# Designing a nanobody against an Actinomycetales ATP-binding protein

The binder, a nanobody, covers a helix, a neighbouring strand and nearby loops on an ATP-binding protein from Actinomycetales. This surface mixes hydrophobic and charged side chains. All structures and binding effects here are computed, not measured.

Target sequence, possibly a single domain: MRAVSILMEAHMNIIIGVRGSARELAIDVDLDFDELSSRVEAAIRDGSVLDLVDSKKERYLIPANAIGYVQMSEQAERRVGFAIG

Starting nanobody: EVQLVESGGGLVQAGDSLRLSCTASGRTSSALIMAWFRQAPGKEREFVSVIYLRSGATDYADSVRGRFSISADSAKNTVYLQMNSLKPEDTAVYYCAVLNVLLPLGLMNGVKYAHWGQGTQVTVSS

Computed backbone of the complex, before any changes:
Amino acid sequence: MRAVSILMEAHMNIIIGVRGSARELAIDVDLDFDELSSRVEAAIRDGSVLDLVDSKKERYLIPANAIGYVQMSEQAERRVGFAIG
Amino acid sequence: EVQLVESGGGLVQAGDSLRLSCTASGRTSSALIMAWFRQAPGKEREFVSVIYLRSGATDYADSVRGRFSISADSAKNTVYLQMNSLKPEDTAVYYCAVLNVLLPLGLMNGVKYAHWGQGTQVTVSS
Repeated sequence: MRAVSILMEAHMNIIIGVRGSARELAIDVDLDFDELSSRVEAAIRDGSVLDLVDSKKERYLIPANAIGYVQMSEQAERRVGFAIG
Repeated sequence: EVQLVESGGGLVQAGDSLRLSCTASGRTSSALIMAWFRQAPGKEREFVSVIYLRSGATDYADSVRGRFSISADSAKNTVYLQMNSLKPEDTAVYYCAVLNVLLPLGLMNGVKYAHWGQGTQVTVSS
């Protein structure tokens, strides 16, 4: 029985400011807010590698010493169609 | 927009304790950490303590570790700083900050993404 076929998927956007650089990494992940924040917090506090897989299956390994700051936000569900130009 | 109100400052003697409070109001739903900073006359603002709001984890500057304790009461949107064994060197204006980002402890002194309170004066006489 498929009781949850109408559920909306949430995507998290993570922006990582890189230490010593004006560059930011923007990564879309399929993790909820609590899971993502827990991983980021742990990596920062433990000095370990932040290991993320984006929605396109690309993997990002970000050493804690490269992290200047991390911003997280939820994105709208993407089931709505869009026009291709 | 977030508003922060600090309280609990005062004049005490070396060895005394004080408890500071910081109450947040407004849009706090995206807050990830709350922190205390202090600024002594003629010195740059410096990090004192942080609490990670989702996990409850805490951390401290080396100069206060073991003497100060940060805690939160989420029902009251309030963060506390218990300051024990106060020294004249702890004399400063203490500022509460809220941040919507996570960042390493070593970078807190240069933080640009904080909302600040107006501060509360703590004076420790010798």

Numbering runs sequentially along each chain, without an antibody scheme. Initially, the binder's CDR1 and CDR2 loops face the target's helix at Phe33, Asp34, Glu41 and Arg45, while CDR3 lies along the strand at Gly68 to Gln71. Mutations are always in the binder, and each variant is compared with its parent, the best design so far.

## Variant 1

Problem: Are V101A and L102Y together predicted to help binding, hinder it, or neither?

Solution: They help, and this variant becomes the parent. In CDR3, Tyr102 keeps leucine's packing on target Val40 and Glu41 and its backbone hydrogen bond to Val70, while reaching Ser37 and Met72 and hydrogen-bonding to Glu41. A ring with a hydroxyl plausibly suits this partly polar site. However, Ala101 also gives up packing on target Val70, the pose shifts, and binder Asn100 gains a backbone bond to target Met72, so neither mutation earns sole credit.

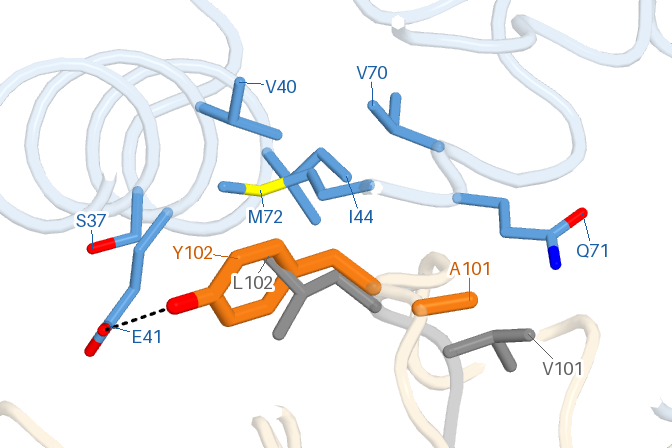
L102Y and V101A near target Ser37, Val40, Glu41 and Val70, with old side chains gray, new ones orange and target residues blue. These views use one predicted model apiece and draw its polar contacts as dashes; the text goes by what most predictions agree on, which may be fewer bonds.

## Variant 2

Problem: Characterise the predicted binding outcome of G106D.

Solution: Greatly impaired binding. Neither glycine nor aspartate at this CDR3 position makes steady contact, while binder Leu32 loses target Met72, and binder Tyr52 and Ala57 lose target Arg45. Replacing flexible glycine may disturb the loop, but the contacts leave the cause unclear.

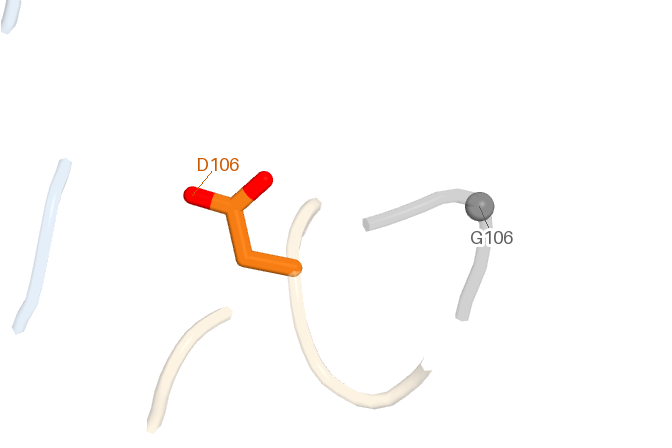
G106D, with the old binder laid onto the new pose and no target residue close enough to draw.

## Variant 3

Problem: Is predicted binding better after R54T, or not?

Solution: Not better; about unchanged, so the parent stays. In CDR2, Arg54 packs on target Phe33 and forms a salt bridge with Asp34. The shorter threonine instead packs on and hydrogen-bonds to target Ser37. Despite a few losses elsewhere, the exchange comes out even, suggesting that this salt bridge is replaceable.

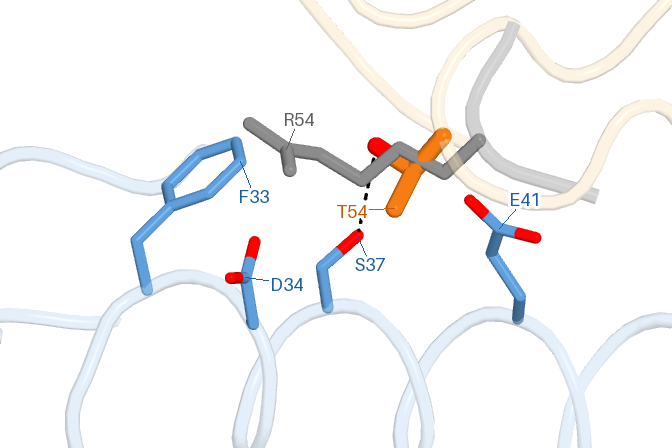
R54T beside target Phe33, Asp34, Ser37 and Glu41.

## Variant 4

Problem: Is the variant with S30N, L103V and G106D expected to keep, gain or lose binding?

Solution: It is likely to gain binding, and becomes the parent. The pose shifts, and binder Asp106 now forms a salt bridge with target Arg19. Val103 only grazes target Tyr69, where leucine packed, and CDR1 position 30 makes no steady contact before or after. Since G106D alone fares badly, its effect seems to depend on the accompanying mutations.

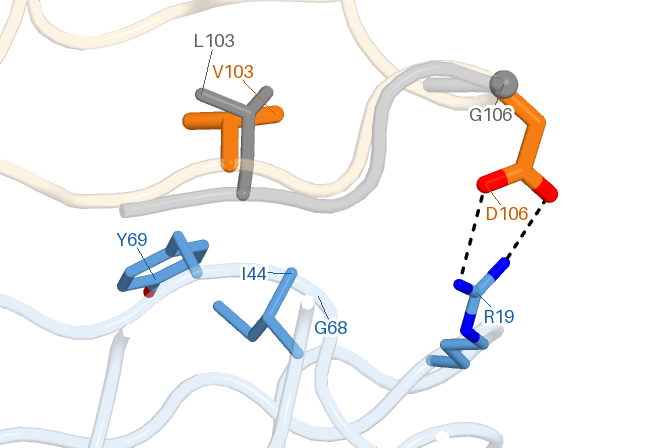
L103V and G106D with target Arg19, Ile44, Gly68 and Tyr69.

## Variant 5

Problem: Is N100M predicted to improve on the parent?

Solution: No, it is a large step backward, with no reliable pose. Binder Asn100 only brushes target Gln71 and Met72, so lost contacts explain little. The small polar residue may help shape CDR3.

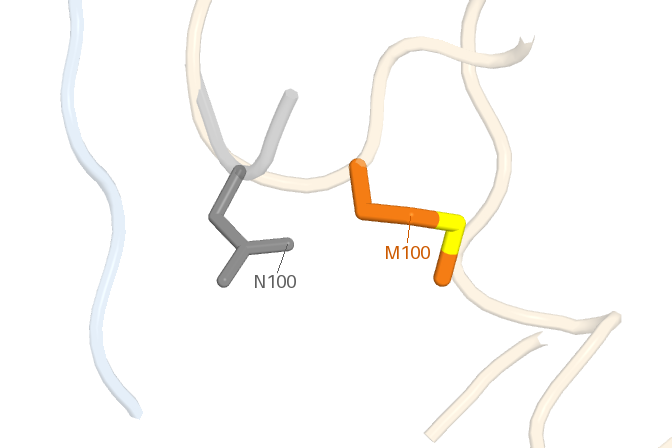
N100M, with no target residue close enough to draw.

## Variant 6

Problem: What is the predicted verdict on Y52R: a help, a hindrance, or neither?

Solution: A major hindrance. In CDR2, Tyr52 packs on target Glu41; with arginine, the model cannot place the binder confidently. Although arginine could pair with glutamate, it lacks the ring and might be repelled by nearby target Arg45.

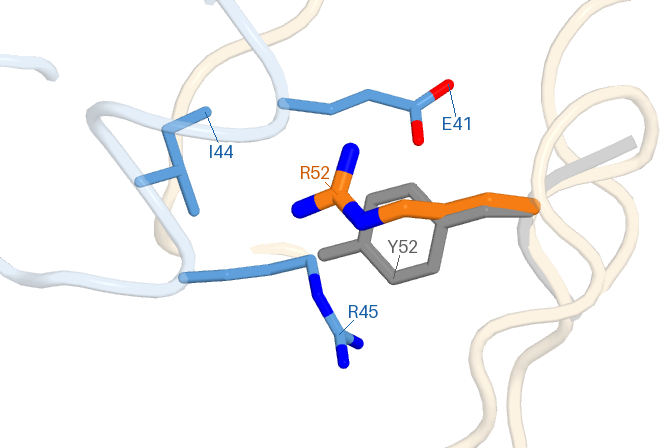
Y52R laid onto the parent's pose, near target Glu41, Ile44 and Arg45.

## Variant 7

Problem: Describe the computed effect of Y102L on binding.

Solution: Impaired binding. Leucine retains the packing on target Val40 and Glu41 and the backbone bond to Val70. It loses tyrosine's hydrogen bonds to Ser37 and Glu41 and its packing on Ser37, Ile44 and Met72. This lone reversion favors tyrosine, probably for both its reach and its hydroxyl.

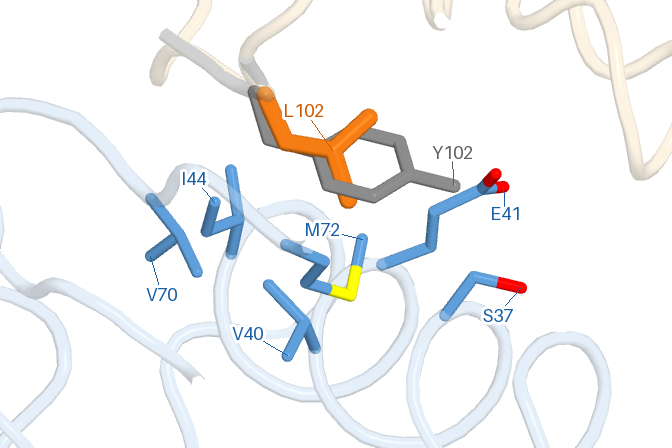
Y102L among target Ser37, Val40, Glu41, Ile44, Val70 and Met72.

## Variant 8

Problem: Is modelled binding better after Y52L and Y102I, or not?

Solution: Not; it is far worse, and no dependable pose emerges. Both binder tyrosines pack on target Glu41 in the parent. Their replacements remain hydrophobic but lack rings and hydroxyls, suggesting that hydrophobicity alone is insufficient here.

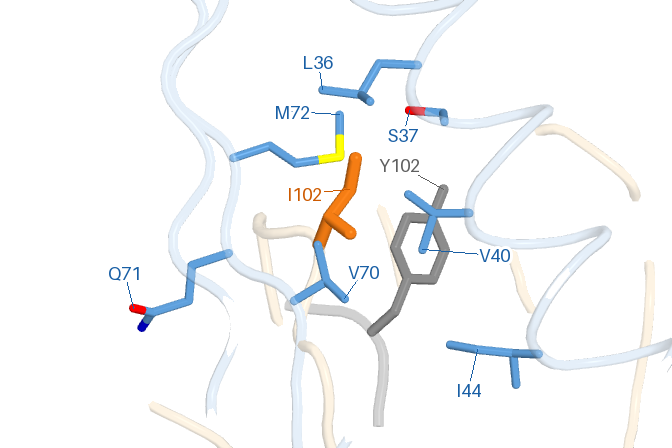
Y102I laid onto the parent's pose, near target Ser37, Val40, Ile44 and Met72.

## Variant 9

Problem: Should the variant with S55V and Y102E be expected to keep, gain or lose binding?

Solution: It is likely to lose heavily, and its placement is uncertain. In CDR2, valine cannot reproduce Ser55's hydrogen bond to target Glu41. Glu102 would also bring a negative charge toward that same glutamate. Either change could be responsible.

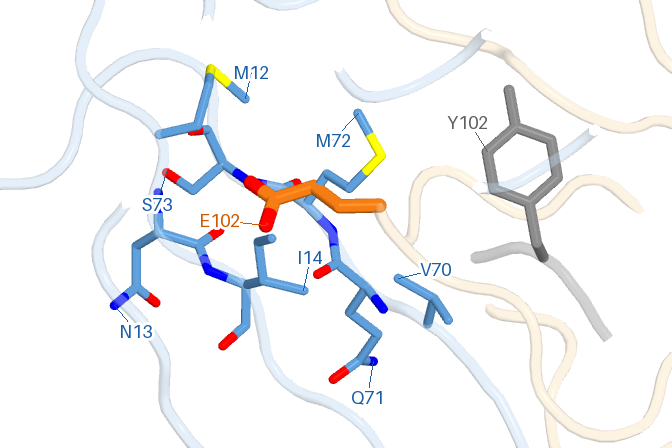
Y102E laid onto the parent's pose, near target Val70, Gln71 and Met72.

## Variant 10

Problem: Do L32E, Y102D and L107G together make a predicted improvement?

Solution: No, they are a major setback, leaving no trustworthy pose. In the parent, Leu32 packs on target Phe33, Leu107 on target Arg19 and Gly68, and Tyr102 between the target's helix and strand. Two acids and a glycine probably strip away too much packing, though their shares are unknown.

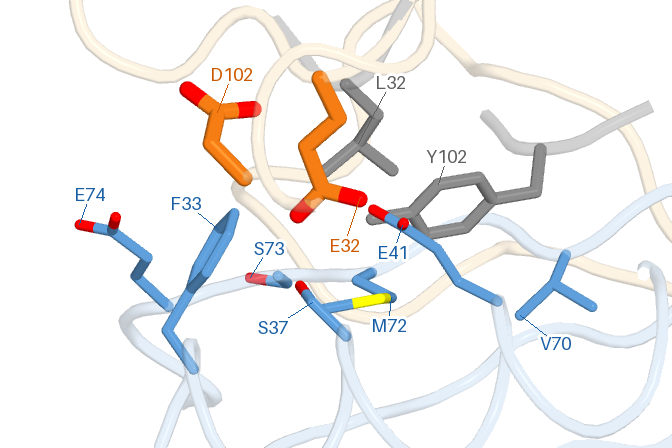
Y102D and L32E laid onto the parent's pose, near target Phe33, Ser37, Glu41 and Met72.

## Variant 11

Problem: Are Y102P and Y113D a predicted help, a hindrance, or neither?

Solution: A severe hindrance. In a shifted pose, Pro102 still packs on target Ser37, Val40 and Glu41, but all of tyrosine's hydrogen bonds disappear. Proline has neither a hydroxyl nor a backbone NH to donate, making it the likelier cause. CDR3 position 113 makes no steady contact as either residue.

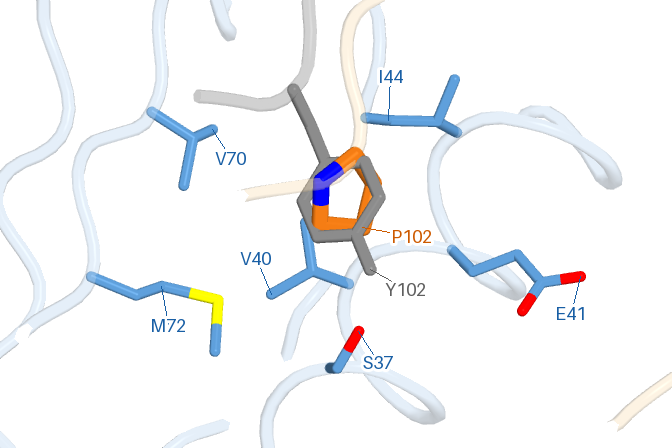
Y102P among target Ser37, Val40, Glu41, Ile44, Val70 and Met72.

## Variant 12

Problem: Characterise the expected binding outcome of Y52R, R54Q and P104E.

Solution: Severely impaired binding, without a credible pose. Glutamine gives up the charge that pairs with target Asp34, and glutamate replaces the rigid CDR3 proline resting on target Arg19 and Gly68. Y52R is already very damaging alone, so little can be concluded about its companions.

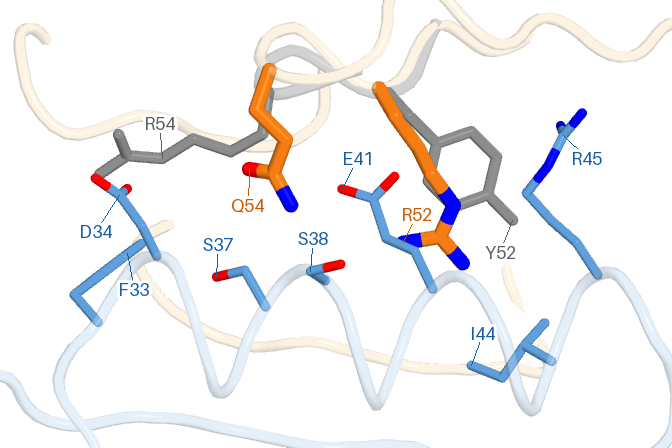
R54Q and Y52R laid onto the parent's pose, near target Phe33, Asp34, Glu41 and Arg45.

## Variant 13

Problem: Is predicted binding better after N100S and A101D, or not?

Solution: It is much worse, and the pose is unresolved. Binder Ala101 packs on target Gln71, where aspartate could be costly to bury. This is also another poor result on replacing binder Asn100, though the two effects cannot be separated.

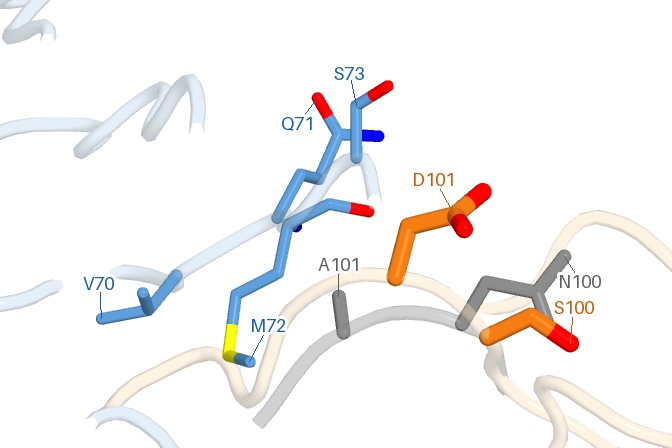
A101D and N100S laid onto the parent's pose, near target Val70, Gln71, Met72 and Ser73.

## Variant 14

Problem: Is the P104Y variant expected to keep, gain or lose binding?

Solution: It is likely to lose a great deal, with no convincing placement. Binder Pro104 packs on target Arg19 and Gly68. Tyrosine is much larger and releases proline's backbone constraint, so crowding or an altered loop could explain the loss.

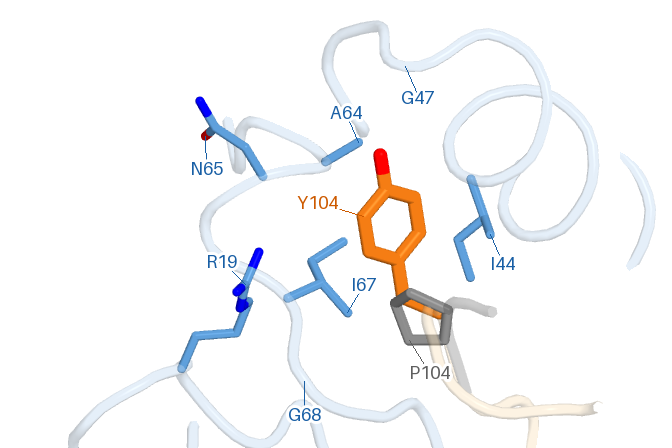
P104Y near target Arg19, Ile44, Ile67 and Gly68.

## Variant 15

Problem: Is the variant with N30F, R54H and A101L predicted to improve on the parent?

Solution: No, it falls far behind and lacks a reliable pose. Phe30 replaces a residue with no steady contact, His54 is unlikely to sustain the salt bridge with target Asp34, and Leu101 adds bulk beside target Gln71. The earlier tolerance of R54T argues against blaming the salt bridge alone.

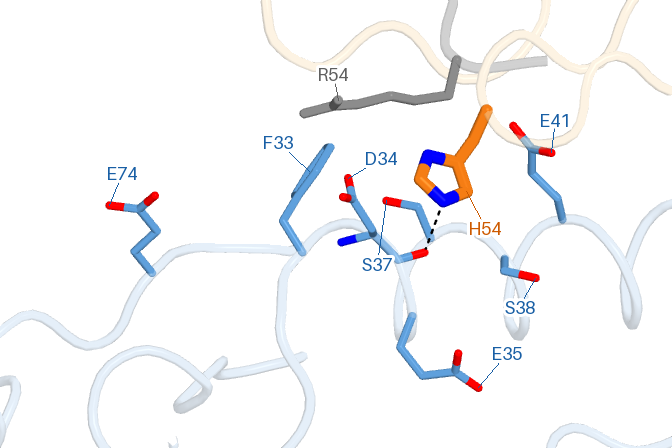
R54H near target Phe33, Asp34, Ser37 and Glu41.

## Variant 16

Problem: Is Y113D alone predicted to help, hinder, or do neither?

Solution: It helps, and this variant becomes the parent. Where tyrosine makes no steady contact, Asp113 packs on target Ala83 and hydrogen-bonds to its backbone, a job well suited to a short carboxylate. Binder Asp59 also gains a salt bridge with target Arg45, while binder Ala101 leaves target Gln71. The result points to proline as the trouble in variant 11.

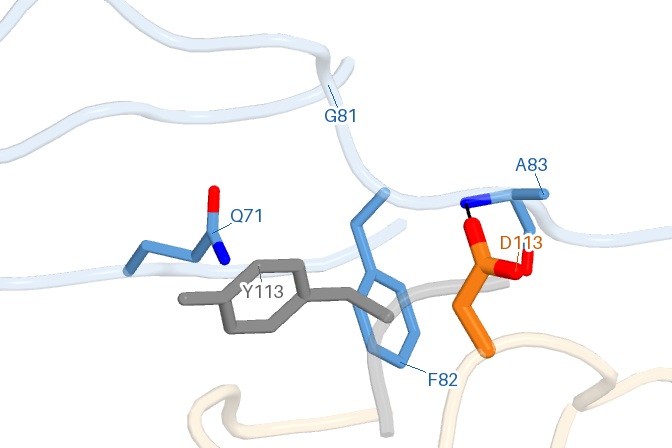
Y113D with target Gln71, Gly81, Phe82 and Ala83.

## Variant 17

Problem: Describe the predicted binding outcome of Y52S, Y102R and L107A.

Solution: Greatly impaired binding, with no settled pose. Serine removes the ring that packs on target Glu41 and Arg45, alanine shortens the side chain against target Arg19 and Gly68, and arginine brings charge toward target Val40 and Met72. Any or all could contribute.

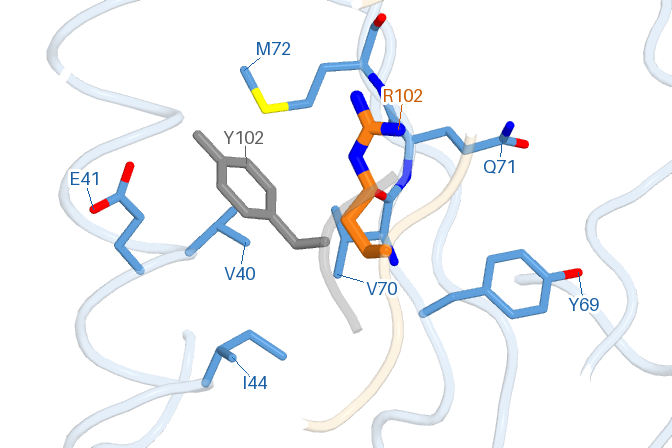
Y102R laid onto the parent's pose, near target Val40, Glu41, Val70 and Met72.

## Variant 18

Problem: Is computed binding better after L99F, or not?

Solution: Not better; roughly equal, so the parent stays. In CDR3, Leu99 packs on target Phe82, whereas phenylalanine makes only glancing contact. The added ring apparently finds no useful stacking.

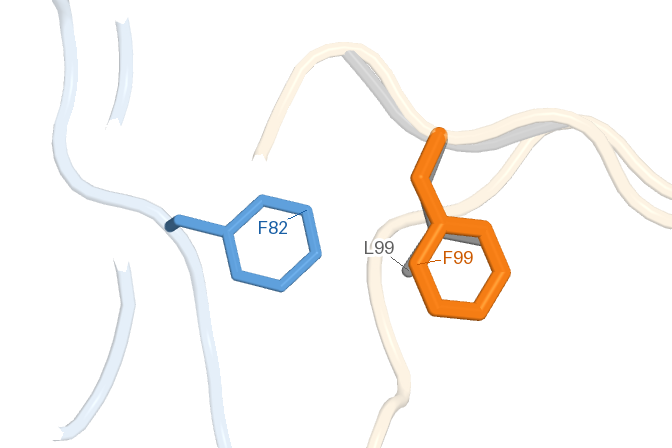
L99F beside target Phe82.

## Variant 19

Problem: Is the variant with Y102R and V103S expected to keep, gain or lose binding?

Solution: It is likely to lose badly, and cannot be placed with confidence. Binder Val103 packs on target Phe82 and Ile84 in this parent, a hydrophobic patch that serine would cover poorly. Arginine also displaces the well-connected Tyr102, so neither mutation can be blamed alone.

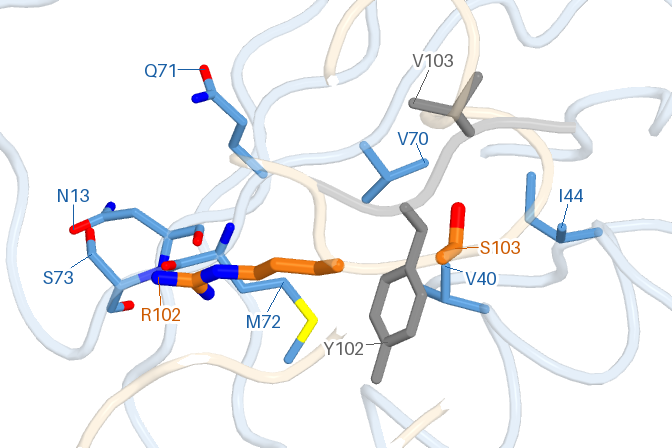
Y102R and V103S laid onto the parent's pose, near target Val40, Ile44, Val70 and Met72.

## What this target wants

The best design is variant 16, carrying S30N, V101A, L102Y, L103V, G106D and Y113D. It is predicted to bind far better than the starting nanobody, with a confidently modelled interface.

Final sequence: EVQLVESGGGLVQAGDSLRLSCTASGRTSNALIMAWFRQAPGKEREFVSVIYLRSGATDYADSVRGRFSISADSAKNTVYLQMNSLKPEDTAVYYCAVLNAYVPLDLMNGVKDAHWGQGTQVTVSS

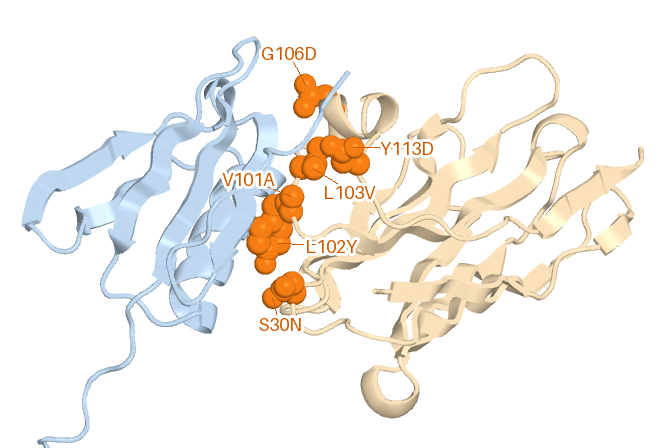
The final complex, with the target pale blue, the binder pale orange and side chains that differ from the start as orange spheres.

The predictions favor tyrosine at binder position 102, packing between helix and strand and hydrogen-bonding to target Glu41 and the Val70 backbone. Along the helix, they favor the binder's aromatic Tyr52 against Glu41 and Arg45, its Ser55 hydroxyl toward Glu41, and its hydrophobic Leu32 on Phe33. Binder position 54 tolerates arginine or threonine.

In CDR3, the favored design sets nonpolar Leu99, Ala101 and Val103 against target Phe82, with compact Pro104 and hydrophobic Leu107 on target Arg19 and Gly68. Binder aspartates supply polar anchors: Asp113 to the target's Ala83 backbone, Asp59 to Arg45, and Asp106 to Arg19, the last seen only after accompanying mutations.

The predictions argue against Y52R, N100M, P104Y and, in its original setting, G106D alone. Every variant replacing Tyr102 also fares worse, although only leucine is tested by itself.